# Pairing strands with an Actinomycetota peptidase

A tryptophan on one of the target's helices marked the edge of this binding site, beside a stretch of largely hydrophobic strands. The target was a peptidase from Actinomycetota, possibly a single domain of it, and the binder was a 63-residue miniprotein.

Target sequence: MPVYTRRDAFDADLLAAVASARMIYLAGASPMHLRSVLKDTPMFEALHEAWRAGAALIGTSAGADVLCDPMVDQRGGAYTVGLGLVPGVSVIPRSNTWSKEKVHRTVELSPAEVVVVELPERTAILLDGSAGWRSSGVGEVVVHTAGGVGSLADIPEPVL

Starting binder: MDFKEIELIDNPKDFSKALGILVSNSDPSLGGVYAFDPDDEEDRKFIKKILKEIAEDLGVKFD

The two are predicted to dock like this:
Amino acid sequence: MPVYTRRDAFDADLLAAVASARMIYLAGASPMHLRSVLKDTPMFEALHEAWRAGAALIGTSAGADVLCDPMVDQRGGAYTVGLGLVPGVSVIPRSNTWSKEKVHRTVELSPAEVVVVELPERTAILLDGSAGWRSSGVGEVVVHTAGGVGSLADIPEPVL
Amino acid sequence: MDFKEIELIDNPKDFSKALGILVSNSDPSLGGVYAFDPDDEEDRKFIKKILKEIAEDLGVKFD
């Protein structure tokens, strides 16, 4: 049951489908596109409410980026507004494909009090109720805080 | 919880506020929101297929 366009994000039948969903999968190659579809729409409100009611929510690649606020620009070194389900955190998806300099610059230019998470290919951070953030996958998750490299415990939790 | 634990749940509609932020190389090429109703048989098959593909891509082994 796909929502591809901003028009879809106001469609009553698609809104009803999301309201009854028990798993929601947010995917794509362009976080700017996903933002344009979902930000300030009833569809974003519906997916947030479905997750609060018990649905699983998975954001992958551009979907991982857009759920955060701020979002990282794919060229590195810049940040923009995201959907903010997980505020005060930015992820760098596919961080293992970036040069060390590009990652370093992006971390150094992050806004104040923003936690920056390197999220390599084939790697996840997961939250399941009261357990806090956990990592899974083949890559190493690195968490950057104002005080230096931190841990998964430094990653803010989603807005309830 | 990792994706191995999620897949071992026999009924996907029993997921409880799980949130995953991840990078998988099995992602659909067309970007969007995909919503699945576990009371729909086709959707149940897709949920299990997607979770298995993500777990395999992440390198999580099944018991």

All structures and effects on binding were computed from a prediction of the interface, and none was measured.

In the starting model, the binder's first strand ran from target Trp51 toward target Arg122. Its second strand paired with the target's N-terminus and with target Arg22 to Ala27, while its helix covered target Met23 and Tyr25. Each round mutated the baseline, meaning the best binder up to that point.

## The strands and the helix beside them

Round 1 changed alanine 35 to aspartate and isoleucine 47 to threonine, and was predicted to weaken binding greatly. Binder Ala35 had rested against target Val18, and binder Ile47 against target Met23. The variant could not be placed reliably. Both mutations put polar groups at greasy contacts, so either could have been responsible.

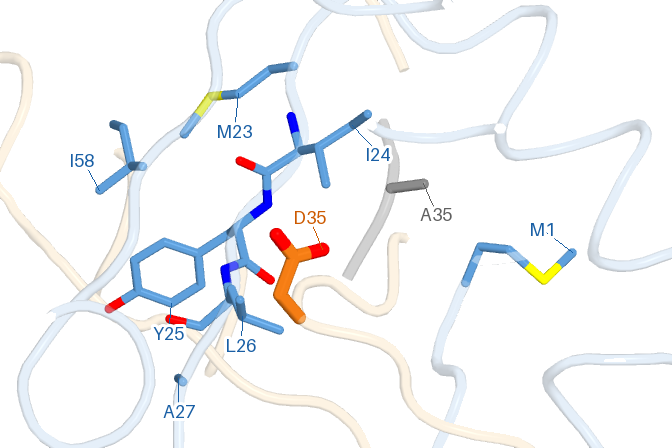
Alanine 35 to aspartate, overlaid on the earlier pose near target Met1 and Met23, with the old side chain gray, the new one orange and target residues blue. Each close-up shows one of several predicted models, with close polar atoms joined by dashes; the text follows the consensus of the predictions, so the two can differ.

Round 2, isoleucine 21 to tyrosine, came out far behind in the prediction. Binder Ile21 had occupied a pocket formed by target Ala64, Ile125 and Trp133. No dependable pose emerged, but burying a hydroxyl among those nonpolar groups was a plausible cost.

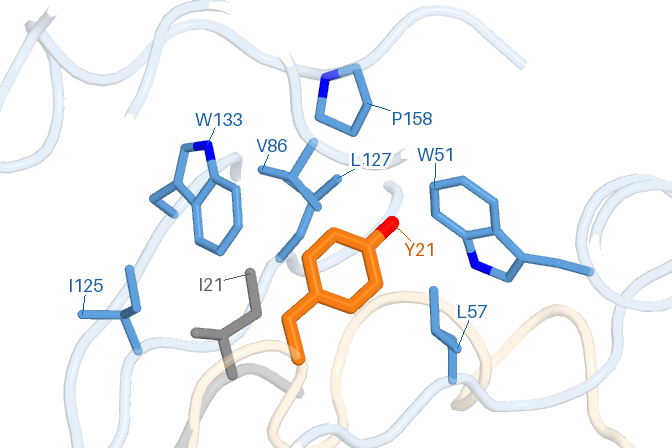
Isoleucine 21 to tyrosine, with target Val86, Ile125 and Trp133.

Round 3 combined lysine 17 to arginine, alanine 35 to isoleucine and isoleucine 50 to leucine, and left predicted binding about the same. Binder Arg17 stayed against target Trp51 and reached target Arg52 and Leu160, but lost a backbone hydrogen bond to target Gly54. Binder Ile35 and Leu50 still met target Val18 and Tyr25, respectively. Each mutation preserved its position's chemical character, and none was kept.

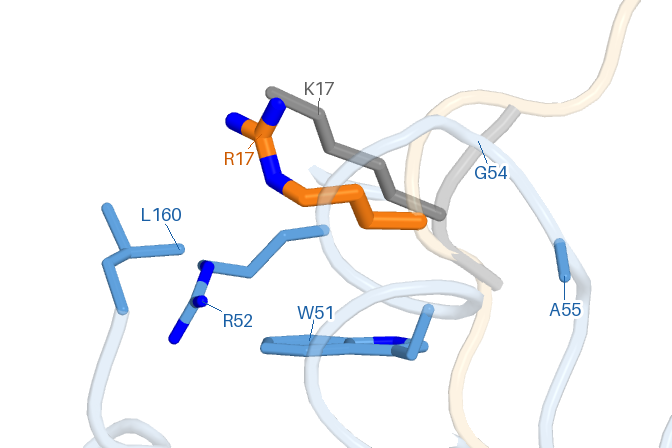
Lysine 17 to arginine, beside target Trp51, Arg52 and Leu160.

In round 4, isoleucine 54 to tyrosine was computed to be strongly unfavorable. Ile54, on the binder's helix, had only grazed target Tyr25 and Ile58, and the variant's placement was uncertain. Such light contacts did not explain the loss, though the ring may have been too bulky for the space under the helix.

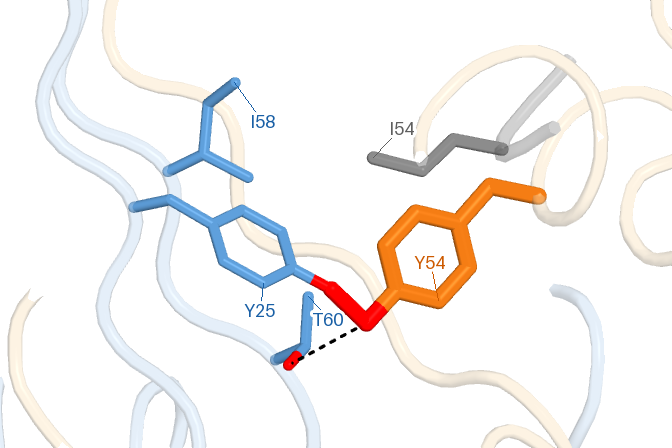
Isoleucine 54 to tyrosine, near target Tyr25, Ile58 and Thr60.

Round 5 changed leucine 22 to serine and aspartate 27 to asparagine, and came out behind in the prediction. Binder Leu22 had lain against target Ile58, Thr60 and Ala124, while binder Asp27 had hydrogen-bonded to target Tyr25, Thr60 and Ser61. The new pose was unreliable, and either lost hydrophobic packing or a disturbed polar network could have contributed.

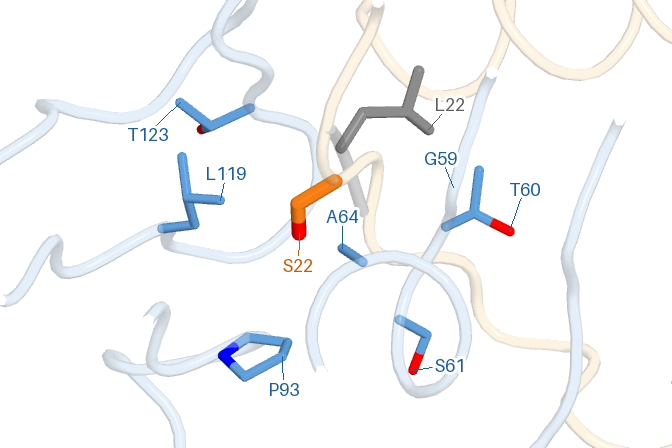
Leucine 22 to serine, with target Gly59, Thr60 and Ser61.

Round 6, isoleucine 21 to phenylalanine with alanine 35 to tyrosine, finished level in the prediction and was not retained. Binder Phe21 kept the old pocket contacts and added target Leu67, Cys68, Val86 and Val91. Binder Tyr35 lay against target Met1, Ala17 and Val18, while some packing elsewhere disappeared. The pocket apparently accepted a ring, which pointed to the hydroxyl as the problem in round 2.

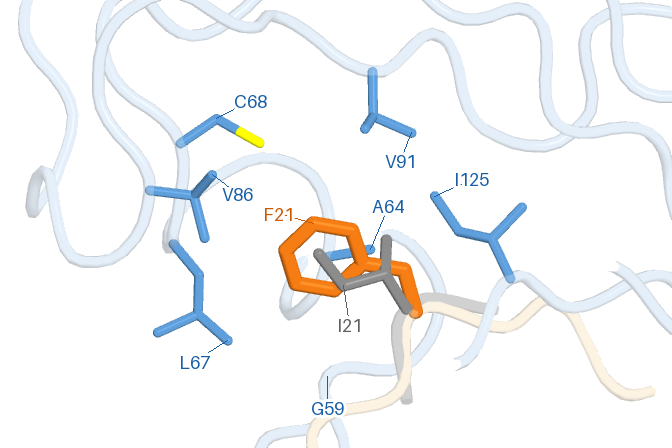
Isoleucine 21 to phenylalanine, among target Ala64, Leu67, Val91 and Ile125.

## The N-terminal loop and the helix end

Round 7 changed phenylalanine 3 to methionine and lysine 13 to aspartate, and was predicted to weaken binding sharply. Binder Phe3 had contacted target Leu126, and binder Lys13 had just brushed target Arg22. The variant had no trustworthy pose, and these sparse contacts left the cause unclear.

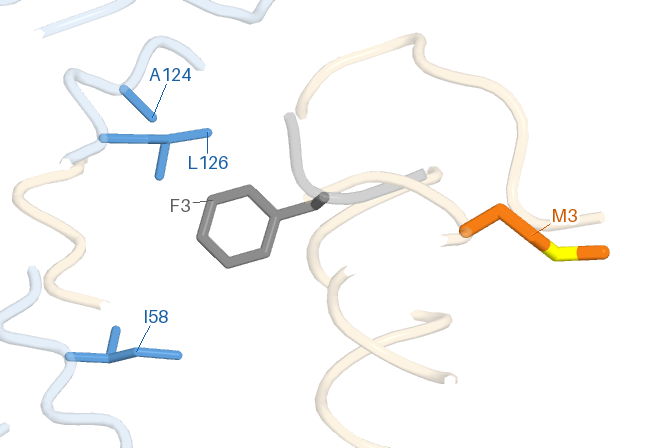
Phenylalanine 3 to methionine, overlaid on the earlier pose near target Ile58, Ala124 and Leu126.

Leucine 58 to alanine, in round 8, fell far behind in the prediction. Binder Leu58 had nestled against target Arg122, Thr123, Ala124 and Gly137, with a backbone hydrogen bond to target Val138. The model could not settle the variant in place, suggesting that a methyl group was too small to anchor this end of the helix.

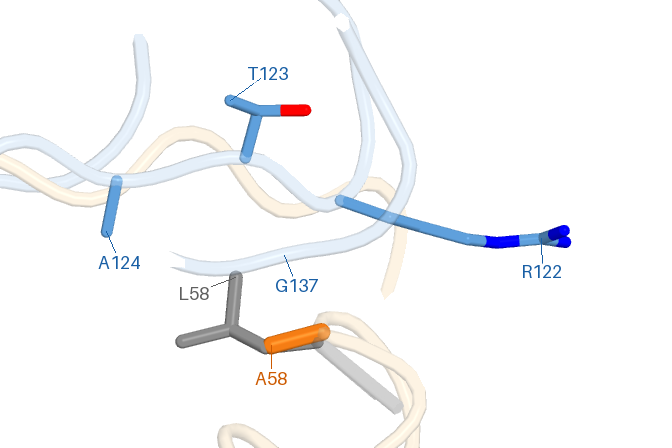
Leucine 58 to alanine, against target Arg122, Thr123, Ala124 and Gly137.

Round 9 paired phenylalanine 15 to glutamate with glycine 59 to leucine, and was computed to be unfavorable. Binder Phe15 had covered target Ala56, whereas the glutamate only skimmed target Arg52 and Leu160. Binder Leu59 gained packing against target Arg122 and Val138, but binder Asn25 lost its hydrogen bond to target Arg94. Removing either the aromatic ring or the flexible glycine might have been costly.

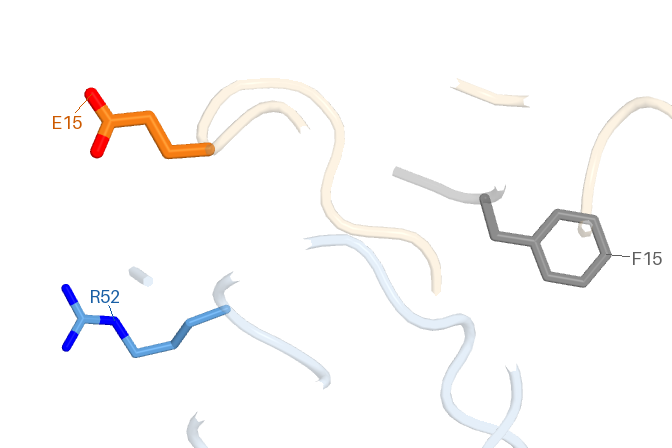
Phenylalanine 15 to glutamate near target Arg52, with the old binder overlaid on the new pose.

## The strand backbones and adjoining loops

Round 10, glycine 20 to alanine, was predicted to strengthen binding and became the baseline. Binder Gly20 had made backbone hydrogen bonds with target Leu57 and Gly59. In the shifted pose, binder Ala20 paired with target Leu127 and binder Leu19 took up target Leu57, while binder Phe3 and Phe15 lost their packing. The added methyl seemed to favor a different strand register, changing which side chains faced which target surfaces.

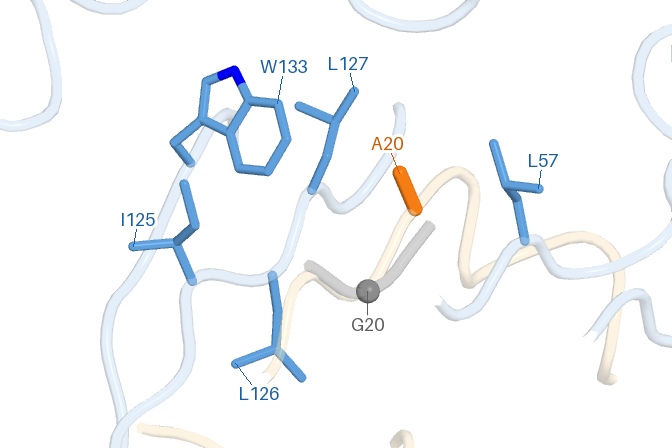
Glycine 20 to alanine, with target Leu57, Leu127 and Trp133.

Round 11 changed valine 33 to alanine and phenylalanine 36 to lysine, and came out far behind in the prediction. On the binder's second strand, Val33 had fitted against target Val3, Leu26 and Leu38, and Phe36 against target Met23 and Tyr25. No convincing pose remained. Both mutations probably removed hydrophobic support from the paired backbones, but their effects could not be separated.

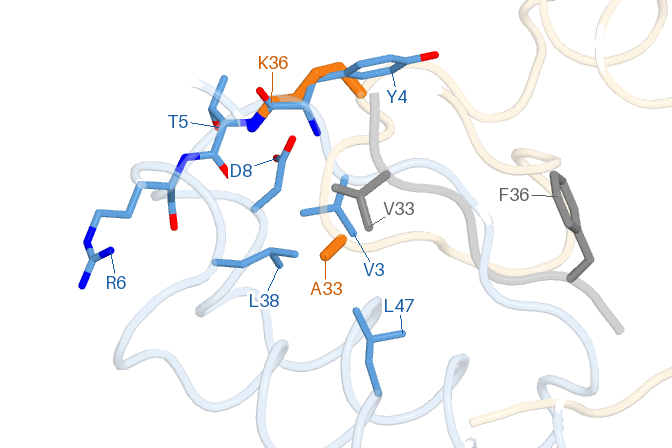
Valine 33 to alanine and phenylalanine 36 to lysine, overlaid on the earlier pose with target Val3, Leu38 and Leu47.

Round 12 changed leucine 19 to tyrosine and leucine 30 to aspartate, and was computed to be favorable, so both were carried forward. Binder Tyr19 kept the leucine's backbone bonds and added packing against target Trp51 and Leu160. Binder Asp30 gave up packing with target Tyr25 and a backbone bond to target Gly28, while binder Pro28 gained contact with target Ser61 and Arg94. The broader ring offered a plausible explanation, though neither mutation was tested alone.

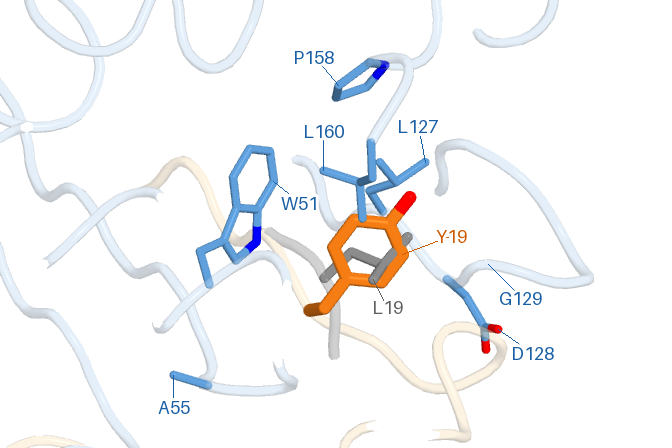
Leucine 19 to tyrosine, beside target Trp51, Leu127 and Leu160.

In round 13, glycine 31 to glutamate made no clear difference to predicted binding, and the baseline stood. Binder Glu31 leaned on target Gly28, which the glycine had scarcely reached. Binder Asp30 gained a hydrogen bond to target Tyr25 while binder Pro28 left target Ser61, perhaps an even trade.

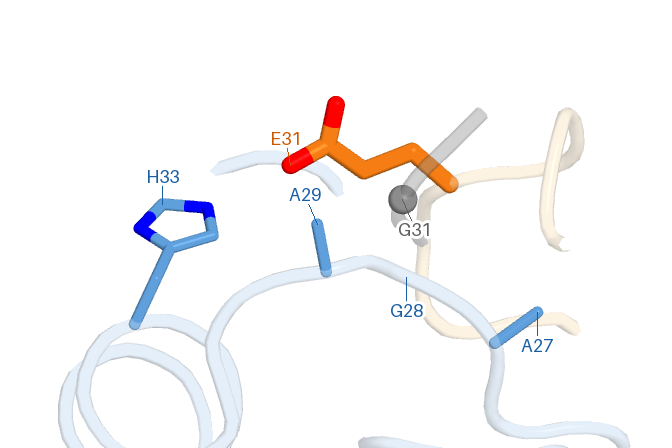
Glycine 31 to glutamate, near target Ala27, Gly28 and Ala29.

Round 14, alanine 35 to proline with glutamate 56 to lysine, was predicted to weaken binding severely. Binder Ala35 had paired with the backbone of target Met1, and binder Glu56 had lightly touched target Arg122. The variant's pose was unresolved. Proline lacks an amide hydrogen and may have distorted the strand, while lysine may have repelled the arginine.

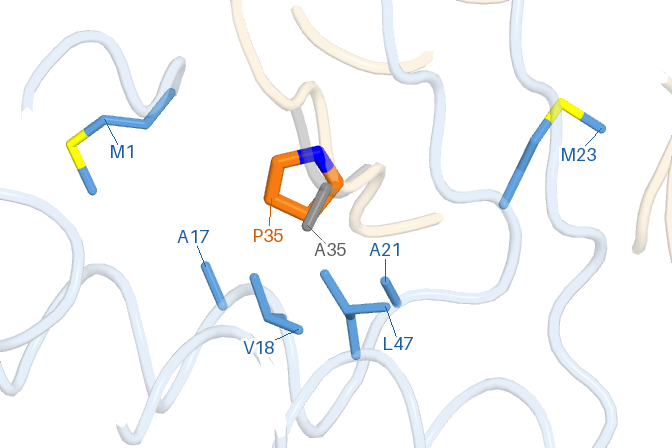
Alanine 35 to proline, with target Met1, Val18 and Met23.

Round 15 combined isoleucine 21 to methionine, proline 28 to glutamate and glycine 31 to glutamate, and came out ahead in the prediction, becoming the baseline. Binder Met21 kept the isoleucine's contacts, by then with target Ile58 and Leu126. Binder Glu28 exchanged the proline's contacts for packing against target Ala27 and Gly28 and a hydrogen bond to target Thr60. Binder Glu31 bonded to the backbone of target Ala29. Since that mutation had been neutral alone, the gain probably needed at least one of the others.

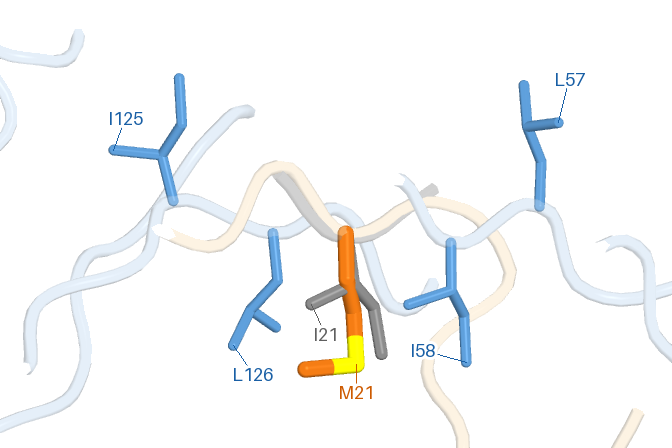
Isoleucine 21 to methionine, beside target Ile58 and Leu126.

Valine 60 to isoleucine, in round 16, was computed to be roughly neutral and was not adopted. Both side chains only grazed target Ser136, so the extra carbon apparently found little to bury against.

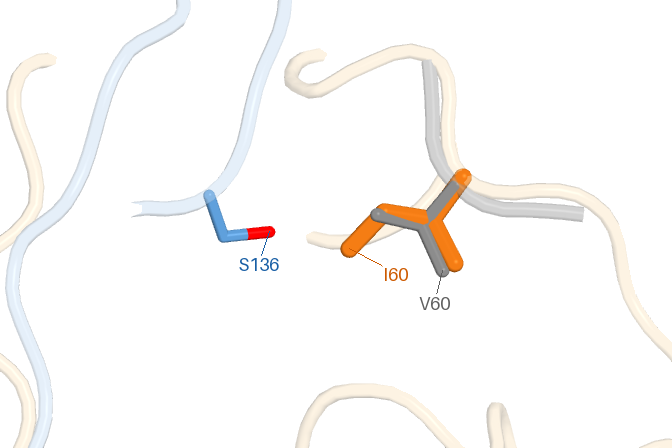
Valine 60 to isoleucine, near target Ser136.

## The whole interface

The best design came from round 15 and stood far ahead of the start in the prediction. Its new residues were Tyr19, Ala20, Met21, Glu28, Asp30 and Glu31.

Final binder: MDFKEIELIDNPKDFSKAYAMLVSNSDESDEGVYAFDPDDEEDRKFIKKILKEIAEDLGVKFD

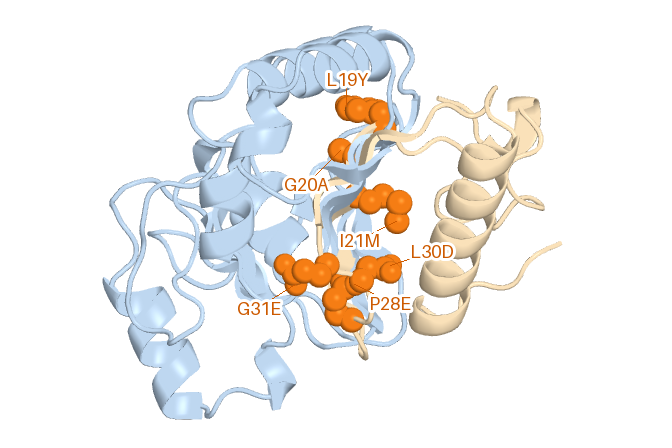
The final complex, with the target pale blue, the binder pale orange and side chains that differ from the start as orange spheres.

The predictions favored backbone pairing along both binder strands, supported by hydrophobic side chains. On the first strand, alanine in place of glycine at position 20 was the only gain traced to a single mutation. In the final register, binder Leu22 filled the pocket at target Ala64, Ile125 and Trp133, with an aromatic residue at binder position 19 and a nonpolar one at 21. In the connecting loop, the favored design used acidic side chains at positions 28, 30 and 31 to hydrogen-bond with target Thr60, Tyr25 and Ala29.

The predictions also favored keeping binder Leu58 and Ile54 and, on evidence from paired mutations only, hydrophobic residues at 33, 36 and 47. Binder position 35 tolerated isoleucine or tyrosine, whereas variants carrying aspartate or proline there fell far behind. The changes to avoid, as modelled, were a hydroxyl in the hydrophobic pocket, a bulky ring at binder position 54, a shortened side chain at 58, and charges in place of nonpolar contacts on the second strand.